A phenylalanine on a helix, surrounded by leucines and an alanine, marks the binding site on this DUF3572 domain-containing protein from Aureimonas. The binder is a nanobody (VHH). All structures and binding effects described here are computed estimates and would need confirming by experiment.

Target sequence: MINENYRSGNHEAQQTASGLAVEALSFIASDGLLFSRFLRLTGLELENLRQAADEPAFLAGVLDFVLSDERILTDFAAHIDVPPERVAAARRVMAGPYAESYS

Starting nanobody: QVQLVESGGGVVQPGRSLRLSCAASGFISLIVAMGWYRQAPGKQRELVARIILFVDSTNYADSVKGRFTISRDNSKNTMYLQMNSLKPEDTAVYYCAALIVGPSRDANLYWGQGTQVTVSS

Structure prediction before any mutation:
Amino acid sequence: MINENYRSGNHEAQQTASGLAVEALSFIASDGLLFSRFLRLTGLELENLRQAADEPAFLAGVLDFVLSDERILTDFAAHIDVPPERVAAARRVMAGPYAESYS
Amino acid sequence: QVQLVESGGGVVQPGRSLRLSCAASGFISLIVAMGWYRQAPGKQRELVARIILFVDSTNYADSVKGRFTISRDNSKNTMYLQMNSLKPEDTAVYYCAALIVGPSRDANLYWGQGTQVTVSS
């Protein structure tokens, strides 16, 4: 019933914030409904998607999408067998080094 | 109206190679991701390999890492799975799947009909 490959194949990637965000991208790219919602909510144009993906903030935006809806977050966290809090922590790590600071 | 057509399956001896192809056709604005899944008799369908095309990110099942390679022809809507060092446990029906955005900007997951790969001594 449960797909064992999802759990074991993703362990090393889950060790970093960027790796977790790549797992989240893979998760939403496996589901047409999720990917359609990702496009709508982010406003990304199809012709700009590759260029957007090269920007440092792209993976953070993927995590923001997952974090924006409790059901998506719960499904993703269960899919990779981690607590949802790990996803929120990964997003915070990605914001810190890149976040702009004003005094 | 999007169709995926697989080819390249067959019967081979252990240690040999096969190359699967999956051609996508229809009204396609963007292919987001393409991948191969397999299902052996009495088992659940499992991911084998997937590529997210706009970031060139690839994922492989642990059981095929180092032996299988997913790739695509940049000039065509065609994906390949090169399967080297085949083992009897690789015997399964292999399905192509693709997440495709159409003219309406909706993304949908499409599946091919499956192609049989049999690895036997």
């Amino acid at each position: 019933m449960i797909n064992e490959n999802y759990r074991s194949g993703n362990h090393e990637a889950q060790q970093t914030a960027s790796g977790l965000a790549v797992e989240a991208l893979s998760f939403i790219a496996s589901d047409g409904l999720l990917f359609s919602r990702f496009l709508r909510l982010t406003g990304l144009e199809l012709e700009n998607l590759r260029q957007a993906a090269d920007e440092p903030a792209f993976l953070a935006g993927v995590l923001d999408f997952v974090l924006s809806d409790e059901r998506i977050l719960t499904d993703f966290a269960a899919h990779i067998d981690v607590p949802p809090e790990r996803v929120a922590a990964a997003r915070r790590v990605m914001a810190g080094p890149y976040a702009e600071s004003y005094s | 109206q999007v169709q995926l057509v697989e080819s390249g399956g067959g019967v081979v001896q252990p240690g040999r190679s096969l190359r699967l192809s999956c051609a996508a056709s229809g009204f396609i604005s963007l292919i987001v991701a393409m991948g191969w899944y397999r299902q052996a008799p009495g088992k659940q369908r499992e991911l084998v390999a997937r590529i997210i095309l706009f970031v060139d990110s690839t994922n492989y099942a642990d059981s095929v890492k180092g032996r299988f390679t997913i790739s695509r022809d940049n000039s065509k809507n065609t994906m390949y799975l090169q399967m080297n060092s085949l083992k009897p446990e690789d015997t399964a029906v292999y399905y192509c799947a693709a997440l495709i955005v159409g003219p309406s900007r909706d993304a949908n997951l499409y599946w091919g009909q499956g192609t049989q790969v049999t690895v036997s001594s």

Residues are numbered sequentially along each chain, without an antibody numbering scheme. The phenylalanine is target F35, and all three binding loops reach it: CDR1 through V32, CDR2 through F54, and CDR3 through L99 and A107. Nearby, binder D56 forms a salt bridge with target R50, and binder R105 with target E45. Each trial mutates the binder and compares it with the reference, the best design so far, which at first is the starting nanobody.

Trial 1 introduces F54Y, and predicted binding declines sharply. In the reference, F54 lies among target L25, F35, L49, R50, A53 and F58. The tyrosine variant cannot be placed on the target with confidence. A plausible reason is that the added hydroxyl needs both room and a hydrogen-bond partner, which this largely hydrophobic pocket is ill suited to supply. F54 stays.

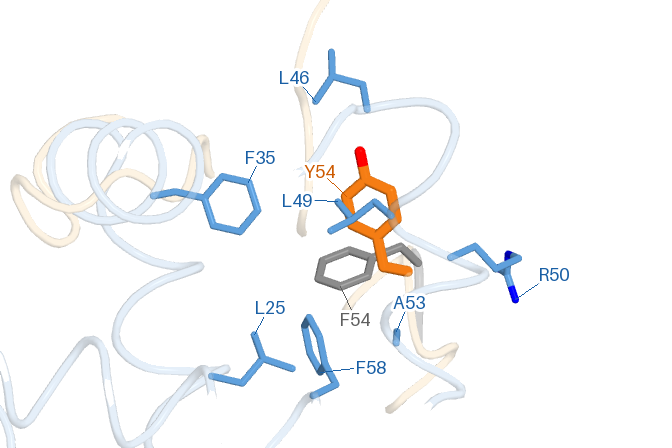
F54Y laid onto the reference pose, with the old side chain gray, the new one orange, and target residues including L25, F35 and F58 blue. Each close-up shows one of several predicted models, with close polar atoms joined by dashes; some don't hold up in repeat predictions, and the text doesn't count them.

In trial 2, the complex bearing N59S is likely about as tight as the reference complex. This CDR2 asparagine only grazes target S26, and serine does little more with target N10 and S26. Binder I52 also loses its packing against target A29, at no evident cost. One lightly engaged polar residue has replaced another, and the reference is unchanged.

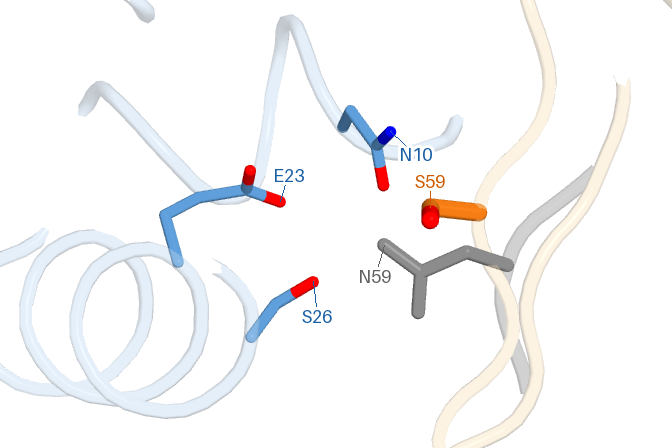
N59S with target N10, E23 and S26.

Trial 3, V32Y, is predicted to be strongly unfavorable. The compact CDR1 valine rests against target F35, whereas tyrosine leaves the binder without a reliable bound arrangement. Two aromatic rings can pack well together, but only where there is space, and this position probably has too little. Valine is retained.

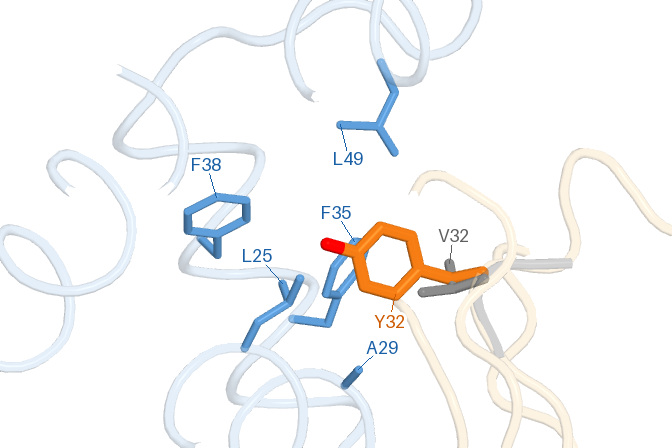
V32Y laid onto the reference pose, with target A29, F35, F38 and L49.

Trial 4 assesses R105G, whose computed binding is on par with the reference. The CDR3 arginine has a salt bridge to target E45 and a hydrogen bond to the backbone of target L44. Glycine gives up both and just brushes target S36 and L39, while binder N59 gains a hydrogen bond to target E23. That bond may compensate, or the salt bridge may be worth little because water competes for its charges. The mutation is not kept.

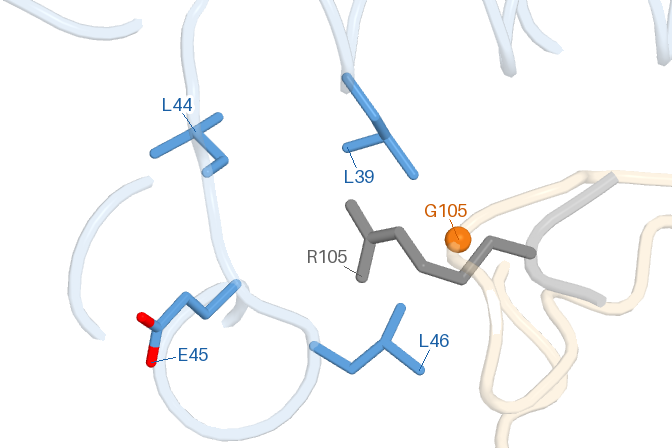
R105G with target L39, L44, E45 and L46.

In trial 5, V32L makes the modelled interaction much weaker. Valine's contact with target F35 gives way to a complex with no dependable geometry. Leucine is also hydrophobic and only one carbon larger, so its failure alongside tyrosine suggests that size and shape govern this position. V32 remains.

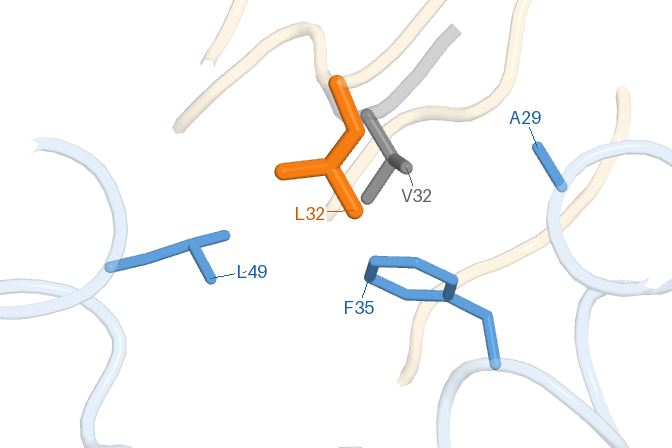
V32L with target A29, F35 and L49.

With S57I, in trial 6, the binder likely ranks far above the reference. The CDR2 serine scarcely reaches target V22, but isoleucine packs against it. Covering a nonpolar helix residue with a nonpolar side chain shields both from water, which probably outweighs the loss of a hydrogen bond from binder R50 to target S26. The S57I design becomes the reference.

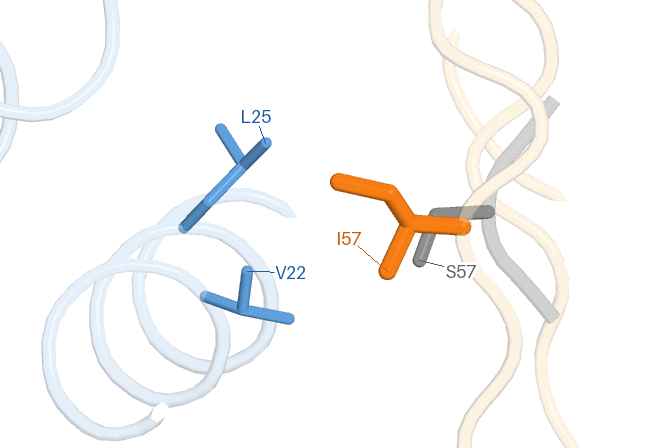
S57I with target V22 and L25.

When trial 7 introduces V32L into this new reference, predicted binding falls steeply. Valine again sits against target F35, and leucine again yields no trustworthy placement. The added packing in CDR2 apparently cannot make up for a poor fit in CDR1, so the mutation is dropped.

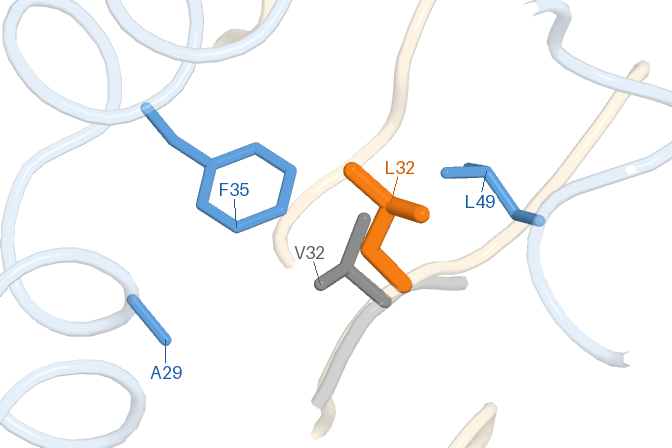
V32L in the S57I background, with target A29, F35 and L49.

In trial 8, the complex bearing V101L is likely much looser than the reference complex. Either side chain at this CDR3 position packs against target L39 and L46, but with leucine, binder R105 loses its hydrogen bond to the backbone of target L44. The longer side chain may displace the loop. Since R105G lost the same bond harmlessly, the contacts do not explain so large a drop. V101 stays.

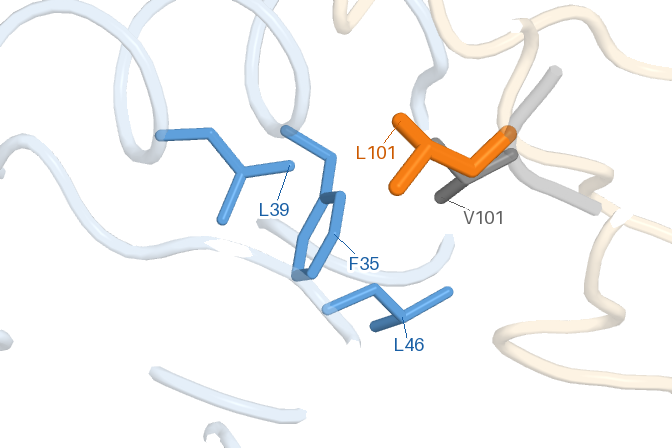
V101L with target F35, L39 and L46.

Trial 9, R50N in the binder's CDR2, is computed to be unfavorable. In this reference the arginine makes only glancing contact with target S26 and S30, and the shorter asparagine retains just the touch on S26. Arginine's reach or charge may matter, though such faint contacts leave the cause uncertain. Arginine is kept.

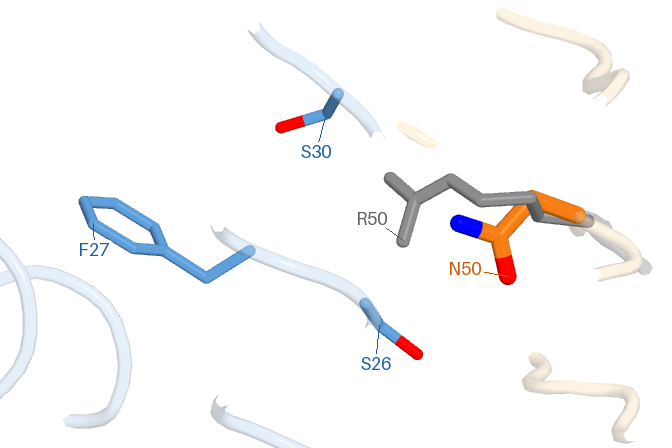
Binder R50N with target S26, F27 and S30.

Trial 10 examines F54Y in the S57I background, and its predicted binding is far weaker than that of the reference. Phenylalanine contacts target F35, L49, R50, A53 and F58, of which tyrosine keeps only R50. Binder R50 regains a hydrogen bond to target S26 and binder A107 gains packing against target S36, without rescuing the variant. The lost pocket contacts support the idea that the hydroxyl keeps the ring from seating properly. F54 is retained.

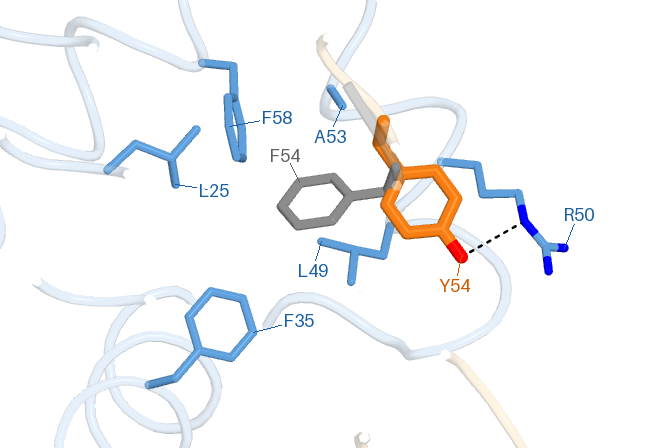
F54Y with target L25, F35, L49, R50, A53 and F58.

In trial 11, L30S makes the modelled interaction stronger. The CDR1 leucine packs against target L46, which serine hardly reaches. Contacts appear in CDR2 instead: binder R50 hydrogen-bonds to target S26 and lies against target S30, and binder N59 packs against target S26. Removing bulk on one side may let the nanobody settle better on the other. The reference is now S57I+L30S.

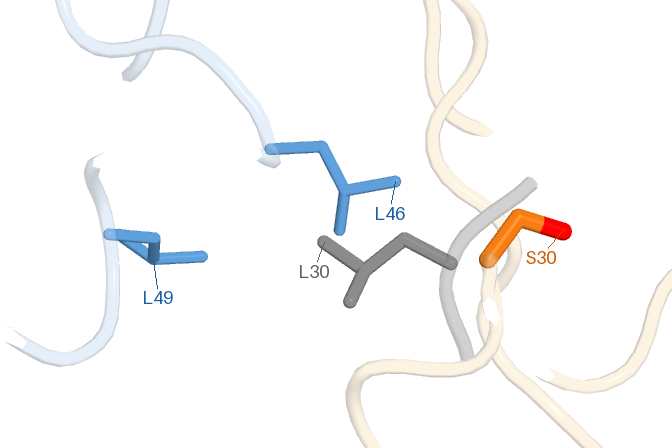
L30S with target L46 and L49.

With L99V, in trial 12, the binder likely ranks below the reference. The CDR3 leucine spans target A29 and F35, while the shorter valine meets target S30 instead. Other contacts shift as well. Binder S30 and V32 gain packing against target L46 and A29 respectively, and binder R50 moves its hydrogen bond from target S26 to S30. Meanwhile binder I52 loses target L25, and binder F54 loses target R50. Valine probably underfills the space beside target F35, and L99 stays.

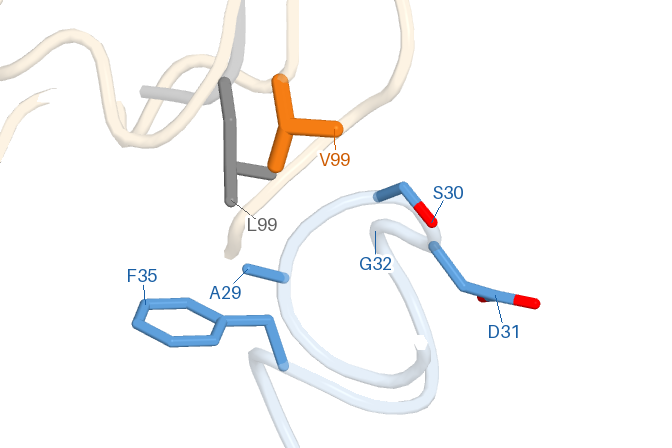
L99V with target A29, S30, G32 and F35.

When trial 13 introduces L99F, predicted binding declines severely. Leucine's packing against target A29 and F35 is replaced by no well-defined complex. If valine is too short, the rigid phenyl ring is probably too bulky, so hydrophobicity alone seems insufficient here. The reference stands.

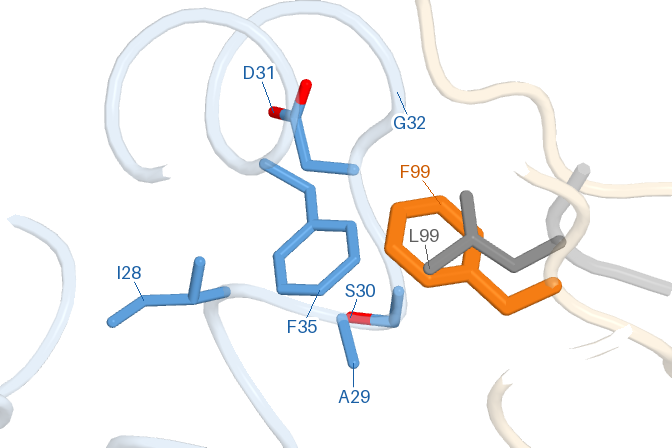
L99F with target I28, A29, G32 and F35.

In trial 14, the complex bearing L109W is likely tighter than the reference complex. This CDR3 leucine merely skims target S30 and D31, whereas tryptophan, whose ring carries an NH donor, hydrogen-bonds to the backbone of target A29. The framework also engages the target's N-terminal loop: binder Y37 packs against target I2 and hydrogen-bonds to target E4, and binder L47 meets target Y6. In exchange, binder R50 loses its hydrogen bond to target S26, and binder N59 and V55 lose packing against target S26 and A53 respectively. The new backbone bond plausibly helps anchor CDR3. The reference becomes S57I+L30S+L109W.

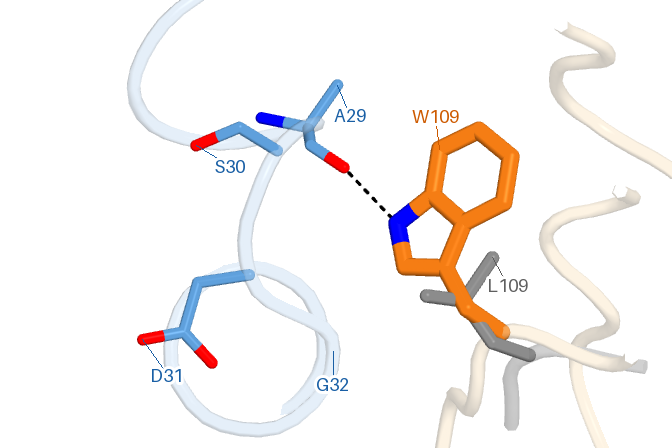
L109W, with the earlier binder laid onto the new pose, beside target A29, S30, D31 and G32.

Trial 15, I100V, has essentially no predicted effect. Neither side chain holds a lasting contact with the target, although the position lies between L99 and V101 in CDR3, so trimming a methyl group probably costs little. Binder V101 gains contact with target F35 without a clear benefit, and I100 is kept.

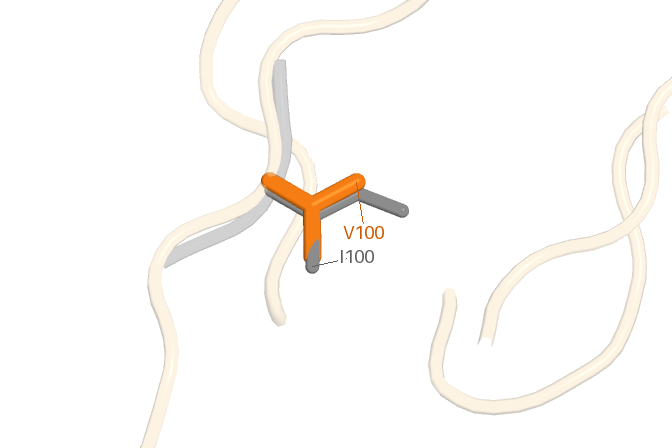
I100V, with no target residue close enough to draw.

Trial 16 assesses binder S30G, whose computed binding matches that of the reference. Glycine, like serine, only grazes target L46. Binder V101 and W109 gain packing against target F35 and S30 respectively, while binder Y37 and L47 lose their contacts with target I2, E4 and Y6. Those framework contacts may therefore contribute little, or be offset by the new ones. Serine stays.

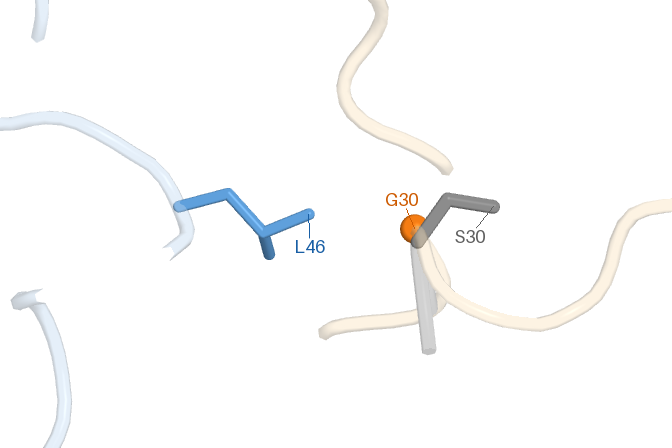
Binder S30G with target L46.

With L99D, in trial 17, the binder likely ranks far below the reference. Leucine covers target A29 and F35, but the aspartate variant has no credible bound position. Burying a carboxylate against these nonpolar residues would strip away its water without offering a partner, which probably explains the result. The mutation is discarded.

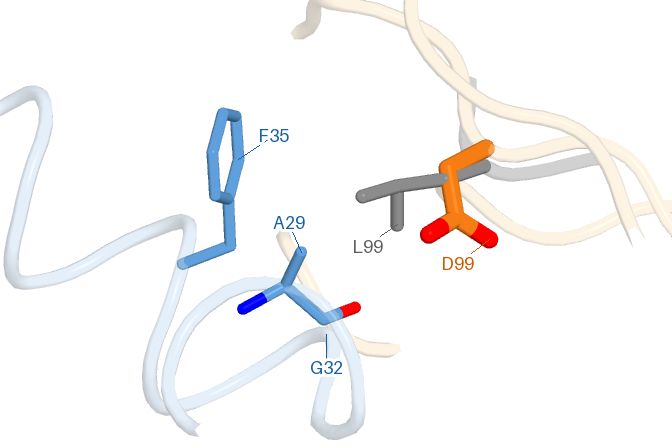
L99D laid onto the reference pose, with target A29, G32 and F35.

The best design overall carries L30S+S57I+L109W. It is predicted to bind far better than the starting nanobody, and its interface is modelled with confidence.

Final sequence: QVQLVESGGGVVQPGRSLRLSCAASGFISSIVAMGWYRQAPGKQRELVARIILFVDITNYADSVKGRFTISRDNSKNTMYLQMNSLKPEDTAVYYCAALIVGPSRDANWYWGQGTQVTVSS

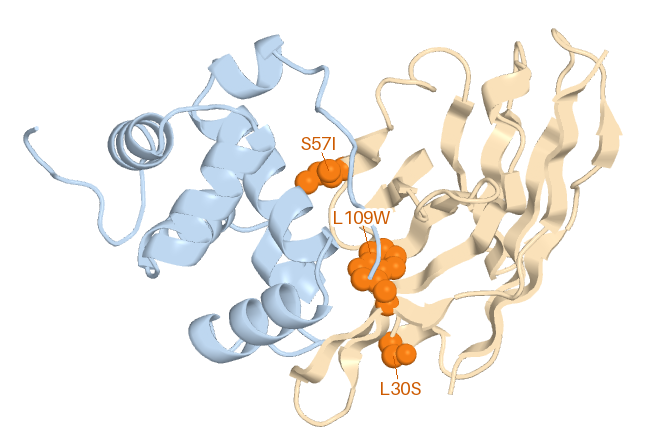
The whole final complex, with the target pale blue, the binder pale orange, and the side chains of L30S+S57I+L109W as orange spheres.

Against this target, the predictions favor a closely fitted hydrophobic core around target F35 and its neighbors. On the binder, that means phenylalanine at 54, valine at 32 and leucine at 99, with valine at 101 facing target L39 and L46. They disfavor a hydroxyl on the ring at 54, larger side chains at 32 or 101, and a shorter, aromatic or charged residue at 99.

Around that core, the predictions favor isoleucine at binder position 57 to cover target V22, tryptophan at 109 to bond with the backbone of target A29, a small residue such as serine or glycine at binder 30, and arginine over asparagine at binder 50. Binder positions 59, 100 and 105 tolerate the substitutions tried, so they appear to offer more freedom than the core, where even one added carbon can be costly.